# Nanobody side chains at the surface of a MalT-like TPR domain

The target is a MalT-like TPR region domain-containing protein.

Target sequence: MSTETMDVFHKKTAVTLFNGVWDLMEKETRSQQETDAMIHMAHASRYHWEQAGNALNLSRGEWQISRVYAILGRAEPALYHAHRNLEICLSNEIRDFDLAYAYEALARAYLTAGDGTKYSEYMETAILAAGQIDKEENRTLLENDLNQLKLHAAKLGW

Starting nanobody, numbered sequentially along the chain: QVQLQESGGGLVQPGGSLRLSCAASGFTLSKYVMNWVRQAPGEGREWVSSIQGVVDKPYYADSVKGRFTIARDNVKNTLYLLMDSLKSDDTAVYYCARIRGPGMFDDDDYVSWGQGTQVTVSS

Co-folded model of the target and the binder:
Amino acid sequence: MSTETMDVFHKKTAVTLFNGVWDLMEKETRSQQETDAMIHMAHASRYHWEQAGNALNLSRGEWQISRVYAILGRAEPALYHAHRNLEICLSNEIRDFDLAYAYEALARAYLTAGDGTKYSEYMETAILAAGQIDKEENRTLLENDLNQLKLHAAKLGW
Amino acid sequence: QVQLQESGGGLVQPGGSLRLSCAASGFTLSKYVMNWVRQAPGEGREWVSSIQGVVDKPYYADSVKGRFTIARDNVKNTLYLLMDSLKSDDTAVYYCARIRGPGMFDDDDYVSWGQGTQVTVSS
């Protein structure tokens, strides 16, 4: 199989797995098998991007892994991958929409960890970054996620 | 299975009005930013309007502000686009779209689309 054919396979598989993770994250409840699949698929998607993707693909892969662990209430890996997301963005001069989502991932991970101070810091940073997003359609997407996160924080008394 | 089905398009005179509907199944509309996107023949897709799921906040492209209204009926799981003061430049196939997190508008592989409904504005 040629290098170009393998690249197409990796990219296509990464996308398929990413979308499959979303299908599982959207469920109100998940079986143990579904939870295991969600975790494995998120990491597998990120791995396939490593083979044939660019820095933007890698950063979005880290974002999804962080979101998976936040949904599962596992603060340590949520924080690890949120920081990896931000590091990839900063080290590759990825800005605008994706940088703002890296800050959203950190706010969500710190909320999961119960760290109200860090949650508030990264939420404020994410809100400011959202205001700098060039395309309005991209900004509305992030604002929706931030609004959902604020509602969750408010239920916890933050 | 996620499905989006647009309807309500047609032929209308300039200055006329139409209401587009998008019936959604397989997911809950209110959990997502929902969008209307249009595409004229031989052109790229153009974002028209969005509505946030959490706070029900609408957004519009500059080209349609004051003329179009996006709305959602969560009981019917249906998205609407109310179009007033239609111009020939509004002629396009209109799609509703569900968009998930990062990567959505720069890669169609992450977007769920309907089949589209044709709007034609001609004198």

All structures here are computer models, and every effect on binding is a prediction drawn from them rather than a measurement.

## CDR2 and the surface around target Thr140

What happens when the starting nanobody, the first reference, takes the CDR2 swaps Ser50Gln and Tyr59Lys?

Predicted affinity is lower, and the reference stays. Binder Ser50 only grazes target Thr140, while binder Tyr59 rests against that threonine and hydrogen-bonds to target Glu143. The mutant cannot be placed reliably on the target, so its contacts offer no explanation.

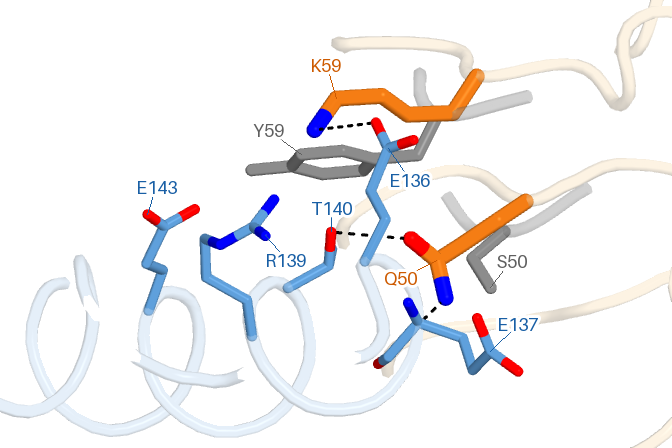
Ser50Gln and Tyr59Lys near target Thr140 and Glu143, with old side chains gray, new ones orange and target residues blue. Dashes in these pictures mark polar contacts in a single prediction; the text follows the consensus of the predictions, so the two can differ.

How does the CDR2 pair Val54Phe and Tyr59Arg compare?

Predicted affinity is about the same, and neither swap is kept. Binder Arg59 forms a salt bridge with target Glu143 and a hydrogen bond to Thr140, but lies near the target's positive Arg139. Binder Phe54 still touches target Gln148, without valine's contact with Leu151 or backbone bond to Asn144. The gains and losses may cancel.

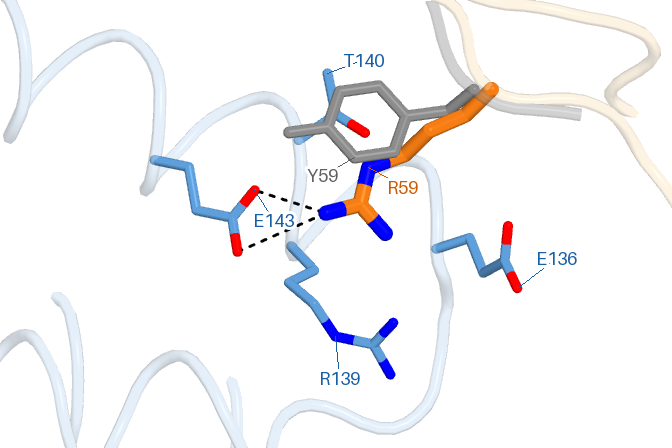
Tyr59Arg beside target Arg139, Thr140 and Glu143.

## CDR3, CDR1 and the region around target Trp22 and Arg60

What do Asp107Glu and Tyr110Gln do together in CDR3?

The predicted effect is strongly positive, and this mutant becomes the reference. Binder Asp107 has no stable partner, whereas the longer Glu107 reaches target Arg60, taking over a salt bridge from binder Asp106. Binder Gln110 trades tyrosine's contacts with target Val15 and Phe18 for a hydrogen bond to Asn19 and contact with Trp22. Binder Pro102 also settles against that tryptophan. The loop may sit better overall, though neither swap can take the credit alone.

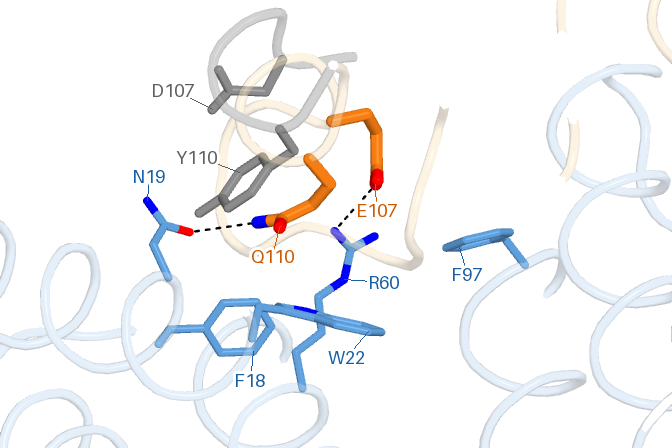
Asp107Glu and Tyr110Gln near target Asn19, Trp22 and Arg60, with the old binder laid onto the new pose.

What follows from Gly103Trp alone, in the middle of CDR3?

Predicted affinity is lower, so glycine stays. The backbone of binder Gly103 hydrogen-bonds to target Arg60. Tryptophan instead spreads over target Arg60, Trp63, Phe97, Asp98 and Tyr101, hydrogen-bonding to the aspartate. However, binder Pro102 loses its backbone bond to target Trp22, and binder Met104 leaves target Phe18. The large ring probably makes its contacts at the expense of its neighbours.

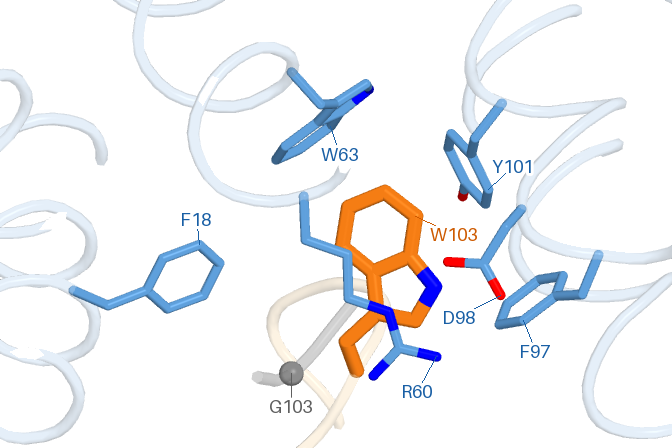
Gly103Trp among target Arg60, Trp63, Phe97, Asp98 and Tyr101.

How does the nanobody fare with Tyr32Glu in CDR1 and Phe105Leu in CDR3?

Its predicted affinity is higher, and both swaps enter the reference. Binder Phe105 lies against target Val15 and Trp49, while Leu105 meets target Glu137. Backbone hydrogen bonds appear from binder Gly101 to target Trp22 and from binder Pro102 to target Arg60. Binder Glu32 looks unhelpful, replacing a hydrogen bond to target Glu26 with a nearby like charge. Better seating of CDR3 may outweigh that repulsion, but the swaps are not tested separately.

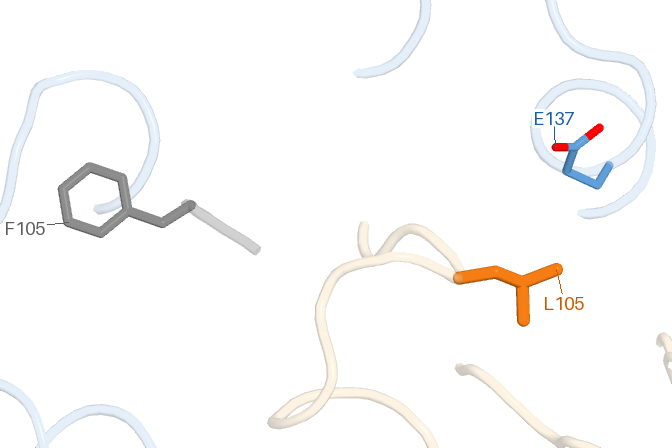
Phe105Leu beside target Glu137, with the old binder laid onto the new pose.

What if Gly103Trp is combined with Ile99Val, also in CDR3?

The predicted effect is strongly negative, and the reference holds. Binder position 99 only brushes target Leu141 with either side chain. Binder Trp103 again covers the patch around target Trp63 and Phe97, but the nanobody shifts, and target Trp22 loses its contact with binder Arg100 and its bond to binder Gly101. This fits the idea that tryptophan disturbs the loop, although valine may add to the cost.

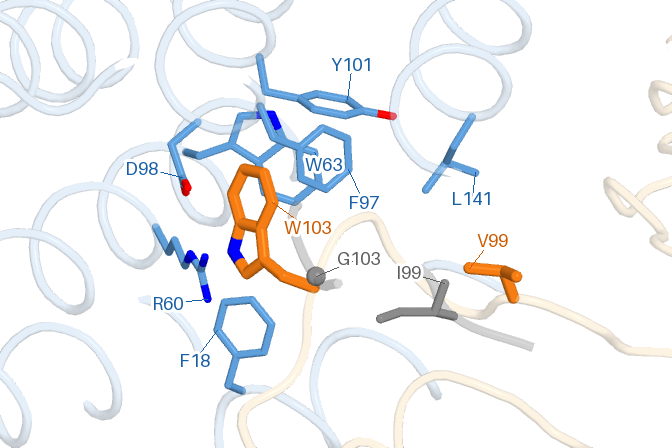
Gly103Trp and Ile99Val with target Trp63, Phe97, Tyr101 and Leu141.

## CDR2 and CDR1 near target Asn144 and Glu28

What does Gly53Ser do in CDR2?

It has a positive predicted effect and is carried forward. Binder Ser53 keeps glycine's backbone hydrogen bond to target Asn144 and also bonds to it through the side chain. Binder Lys31 exchanges backbone bonds to target Asn144 and Gln148 for a salt bridge with target Glu28. The gain belongs to this lone swap, plausibly because a small hydroxyl group can pair with the asparagine's amide without crowding it.

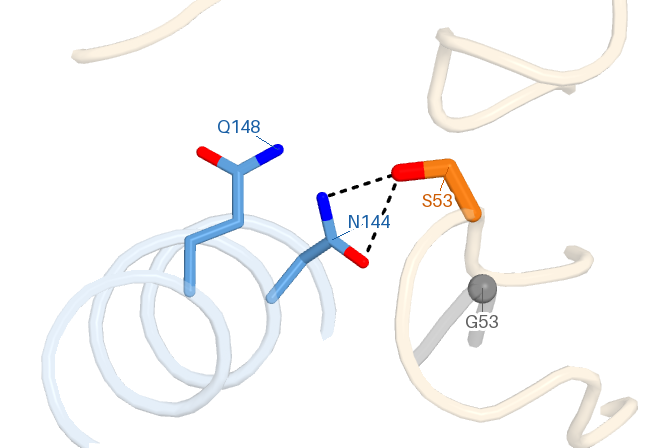
Gly53Ser next to target Asn144 and Gln148.

How does predicted affinity respond to Lys31Asn in CDR1?

It is essentially unchanged, and the reference keeps lysine. Binder Asn31 gives up the salt bridge to target Glu28 and only skims target Gln148. That bridge seems to contribute little, as is common for charge pairs that compete with water.

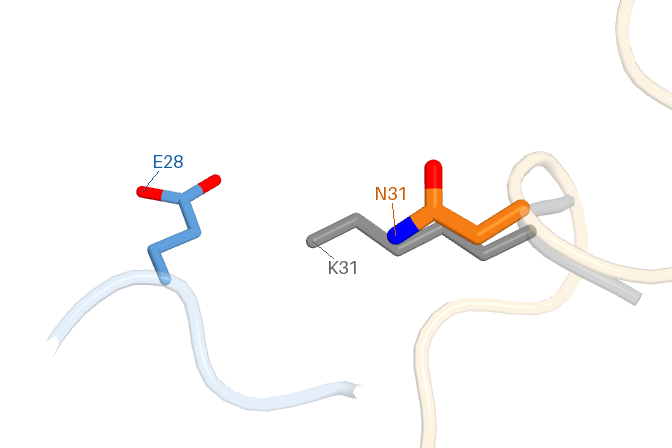
Lys31Asn near target Glu28.

What comes of Ser53Gly in CDR2 with Glu107Asp in CDR3?

The predicted effect is negative, so both swaps are dropped. Binder Gly53 retains the backbone bond to target Asn144 but has no hydroxyl to offer, while binder Asp107 still forms a salt bridge with target Arg60. Given the result for Gly53Ser alone, losing serine is the likelier cause, and any cost of the shorter acid remains uncertain.

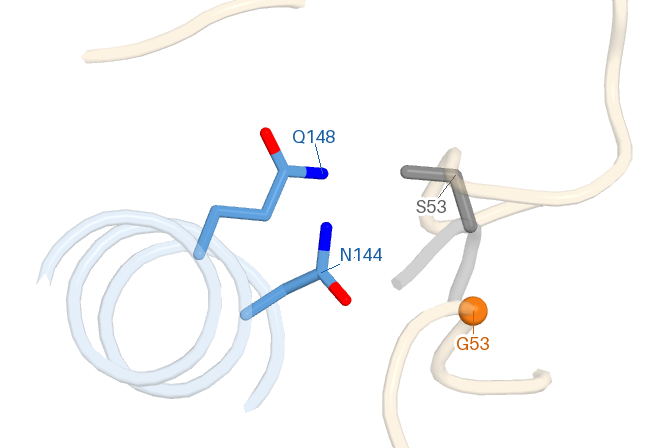
Ser53Gly beside target Asn144 and Gln148.

Where does Ser50Pro, at the start of CDR2, leave the design?

This mutant has lower predicted affinity and is set aside. Binder Pro50 presses on target Thr140, which serine hardly reaches, and binder Gln52 gains hydrogen bonds to target Glu143 and Asn147. Meanwhile, the binder's framework Trp47 loses contact with target Glu136. The contacts do not clearly explain the result, but proline's rigid backbone and lack of an amide hydrogen may suit this position poorly.

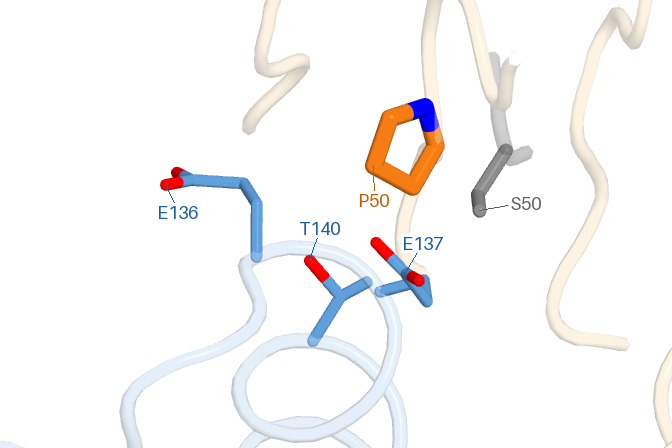
Ser50Pro with target Glu136, Glu137 and Thr140.

## The loops around target Trp22, Leu141 and Asn144

What is the effect of the CDR3 swaps Arg100Leu and Leu105Ile?

It is predicted to be negative, leaving the reference in place. Binder Arg100 lies along target Trp22 and forms salt bridges with Asp23 and Glu26. Leucine touches target Trp22 and Asn19 but cannot pair with the acids, and binder Gly101 loses its bond to the tryptophan. Binder Ile105 also makes only faint contact with target Glu137, where leucine sits more snugly. Either swap could contribute.

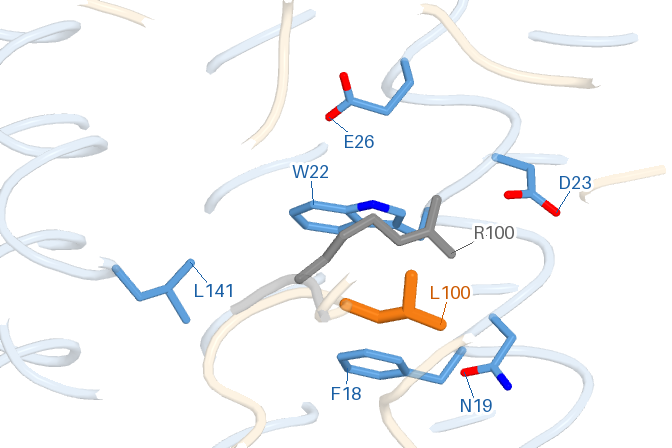
Arg100Leu near target Asn19, Trp22, Asp23 and Glu26.

How do Ser53Arg in CDR2 and Ile99Ala in CDR3 fare together?

Predicted affinity is much lower, and neither is retained. In the reference, binder Ser53 bonds to target Asn144 and binder Ile99 leans on target Leu141. The mutant has no dependable modelled placement, so crowding by arginine and lost hydrophobic contact with alanine are only possibilities.

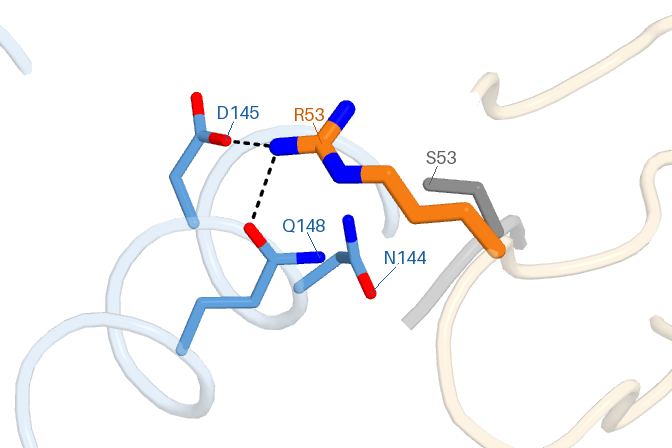
Ser53Arg beside target Asn144, Asp145 and Gln148.

What about Ile99Leu with Gly101Leu, both in CDR3?

The pair has a strongly negative predicted effect and is discarded. Binder Leu99 makes looser contact with target Leu141 than isoleucine does. Binder Leu101 keeps the backbone bond to target Trp22 and nestles among the target's Trp22, Trp63, Phe97, Tyr101 and Leu141. Yet binder Pro102 loses target Tyr101, and binder Met104 loses target Asn138. The added side chain may compete for a surface the loop already uses, though the altered shape at 99 could matter too.

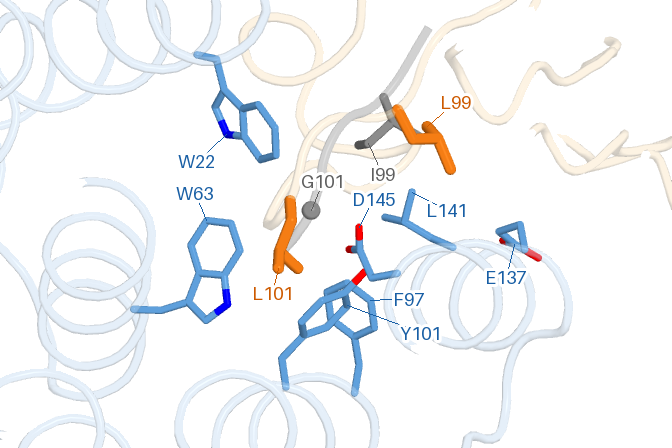
Gly101Leu and Ile99Leu among target Trp22, Trp63, Phe97, Tyr101 and Leu141.

What results from Tyr59Ile in CDR2 and Gly101Arg in CDR3?

The mutant's predicted affinity is far lower, so the reference stands. Binder Ile59 preserves tyrosine's contacts with target Glu136 and Thr140. Binder Arg101 keeps the backbone bond to target Trp22 and gains a salt bridge with target Asp145, but also approaches target Arg67. Repulsion may play a part, although bulk or lost glycine flexibility would better account for the leucine mutant as well.

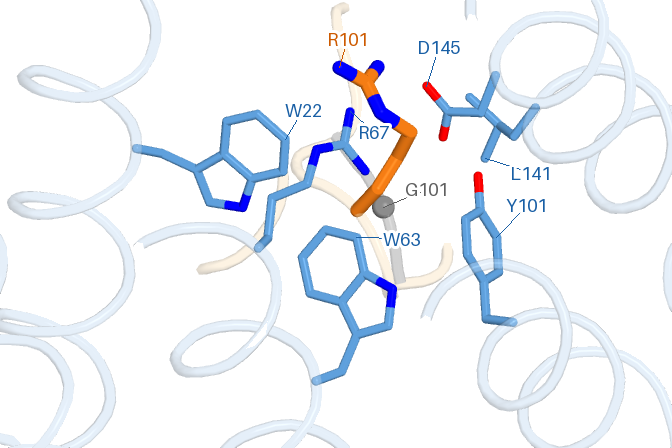
Gly101Arg with target Trp22, Arg67, Tyr101 and Asp145.

How do the adjacent CDR3 swaps Arg100His and Gly101Tyr compare with the reference?

They give much lower predicted affinity and are not adopted. Binder His100 hydrogen-bonds to target Asn19 and still touches Trp22, but the salt bridges to target Asp23 and Glu26 are gone. The binder's new Tyr101 meets target Trp22 and Trp63 without glycine's backbone bond. Added aromatic contact apparently cannot make up for these losses.

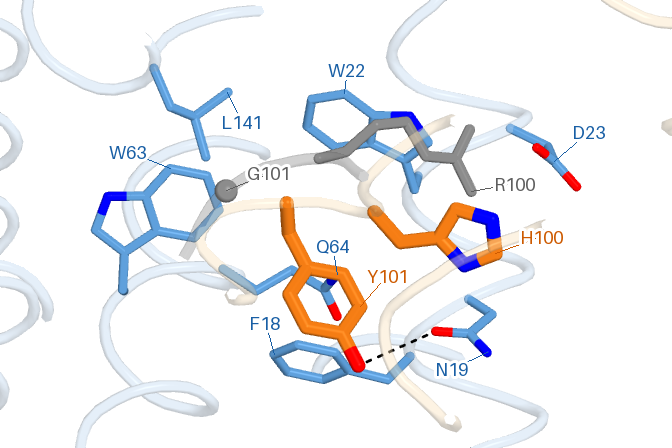
Arg100His and Gly101Tyr near target Asn19, Trp22, Asp23 and Trp63.

What happens with Glu32Asp in CDR1 and Ile99Thr in CDR3?

A large negative effect is predicted, and the reference is unchanged. Binder Asp32 no longer sits close to target Glu26 and finds no lasting partner. Binder Thr99 still contacts target Leu141, but backbone bonds vanish between binder Val54 and target Asn144 and between binder Gly101 and target Trp22. A smaller, more polar residue at 99 may support the loops less well, though its effect is not isolated.

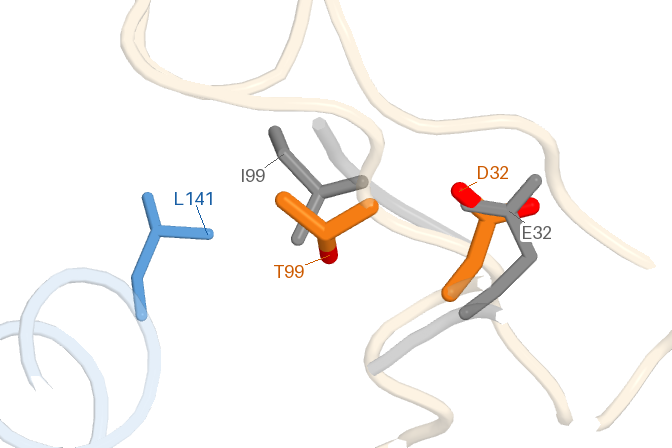
Ile99Thr and Glu32Asp with target Leu141, the old binder laid onto the new pose.

What do Ser53Thr in CDR2 and Glu107Gln in CDR3 bring?

Predicted affinity is lower, and neither goes forward. Binder Thr53 maintains serine's bonds to target Asn144 and also bonds to target Gln148. Neutral binder Gln107 loses the salt bridge to target Arg60 with no steady replacement. The missing charge is the more evident explanation, but a cost from threonine's methyl group cannot be excluded.

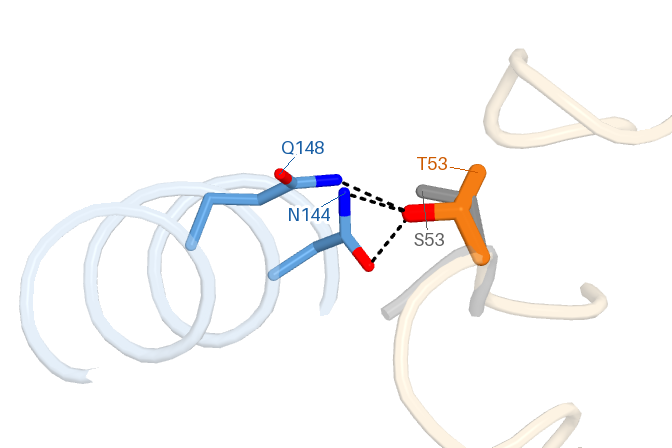
Ser53Thr next to target Asn144 and Gln148.

How does a mutant with Ser50Asn in CDR2 and Arg100Tyr in CDR3 fare?

The predicted effect is roughly neutral, so the reference remains. Binder Asn50 hydrogen-bonds to target Thr140, which serine merely brushes. Binder Tyr100 lies against target Asn19 and Trp22 without arginine's salt bridges. Binder Glu32 gains a hydrogen bond to target Trp22 and binder Gln110 to target Arg60, while the backbone bonds from binder Gly101 and Pro102 disappear. The new contacts may offset the losses, suggesting that arginine is replaceable in some settings.

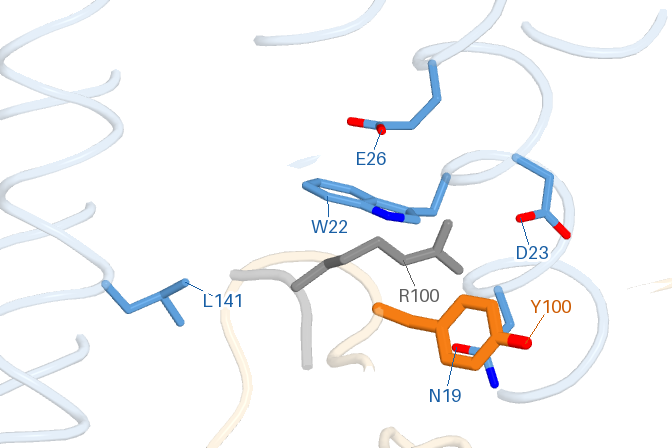
Arg100Tyr beside target Asn19, Trp22, Asp23 and Glu26.

## The whole interface

The best design of the series carries Tyr32Glu, Gly53Ser, Phe105Leu, Asp107Glu and Tyr110Gln. Its predicted affinity is much higher than the starting nanobody's, and its interface is modelled with confidence.

Final sequence: QVQLQESGGGLVQPGGSLRLSCAASGFTLSKEVMNWVRQAPGEGREWVSSIQSVVDKPYYADSVKGRFTIARDNVKNTLYLLMDSLKSDDTAVYYCARIRGPGMLDEDDQVSWGQGTQVTVSS

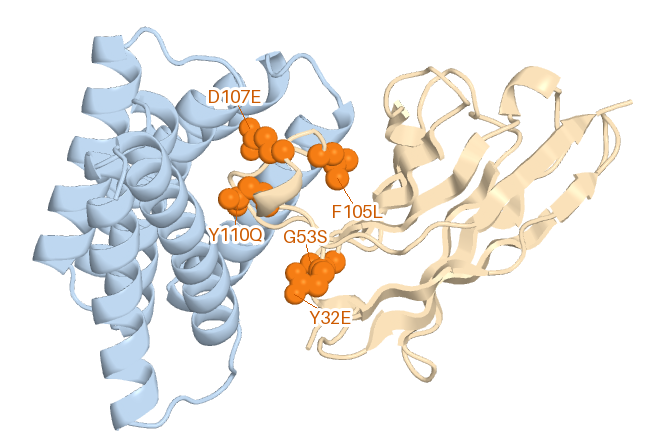
The final complex, with the target pale blue, the binder pale orange and side chains that differ from the start as orange spheres.

The predictions favor a CDR3 that brings its backbone close to target Trp22 and Arg60, with binder Pro102 against target Trp63, Phe97 and Tyr101 and a glycine on either side of that proline. They favor an acid at binder 107 facing target Arg60, and isoleucine at binder 99 against target Leu141, although these positions change only in paired swaps. Binder Gln110, Leu105 and Glu32 likewise arrive in favorable pairs, so their separate worth is unknown. At binder 100, arginine suits target Trp22 and the neighbouring acids, while tyrosine is tolerated alongside binder Asn50.

In CDR2, the clearest preference is for serine at 53, hydrogen-bonding to target Asn144. Binder positions 54 and 59 accept some variation, and the charge at 31 in CDR1 appears dispensable.

The predictions disfavor proline at binder 50, tryptophan at 103 and, in every pairing tried, a large side chain at 101. At those glycine positions, they favor preserving the fit of the loop over adding bulk to touch more of the target.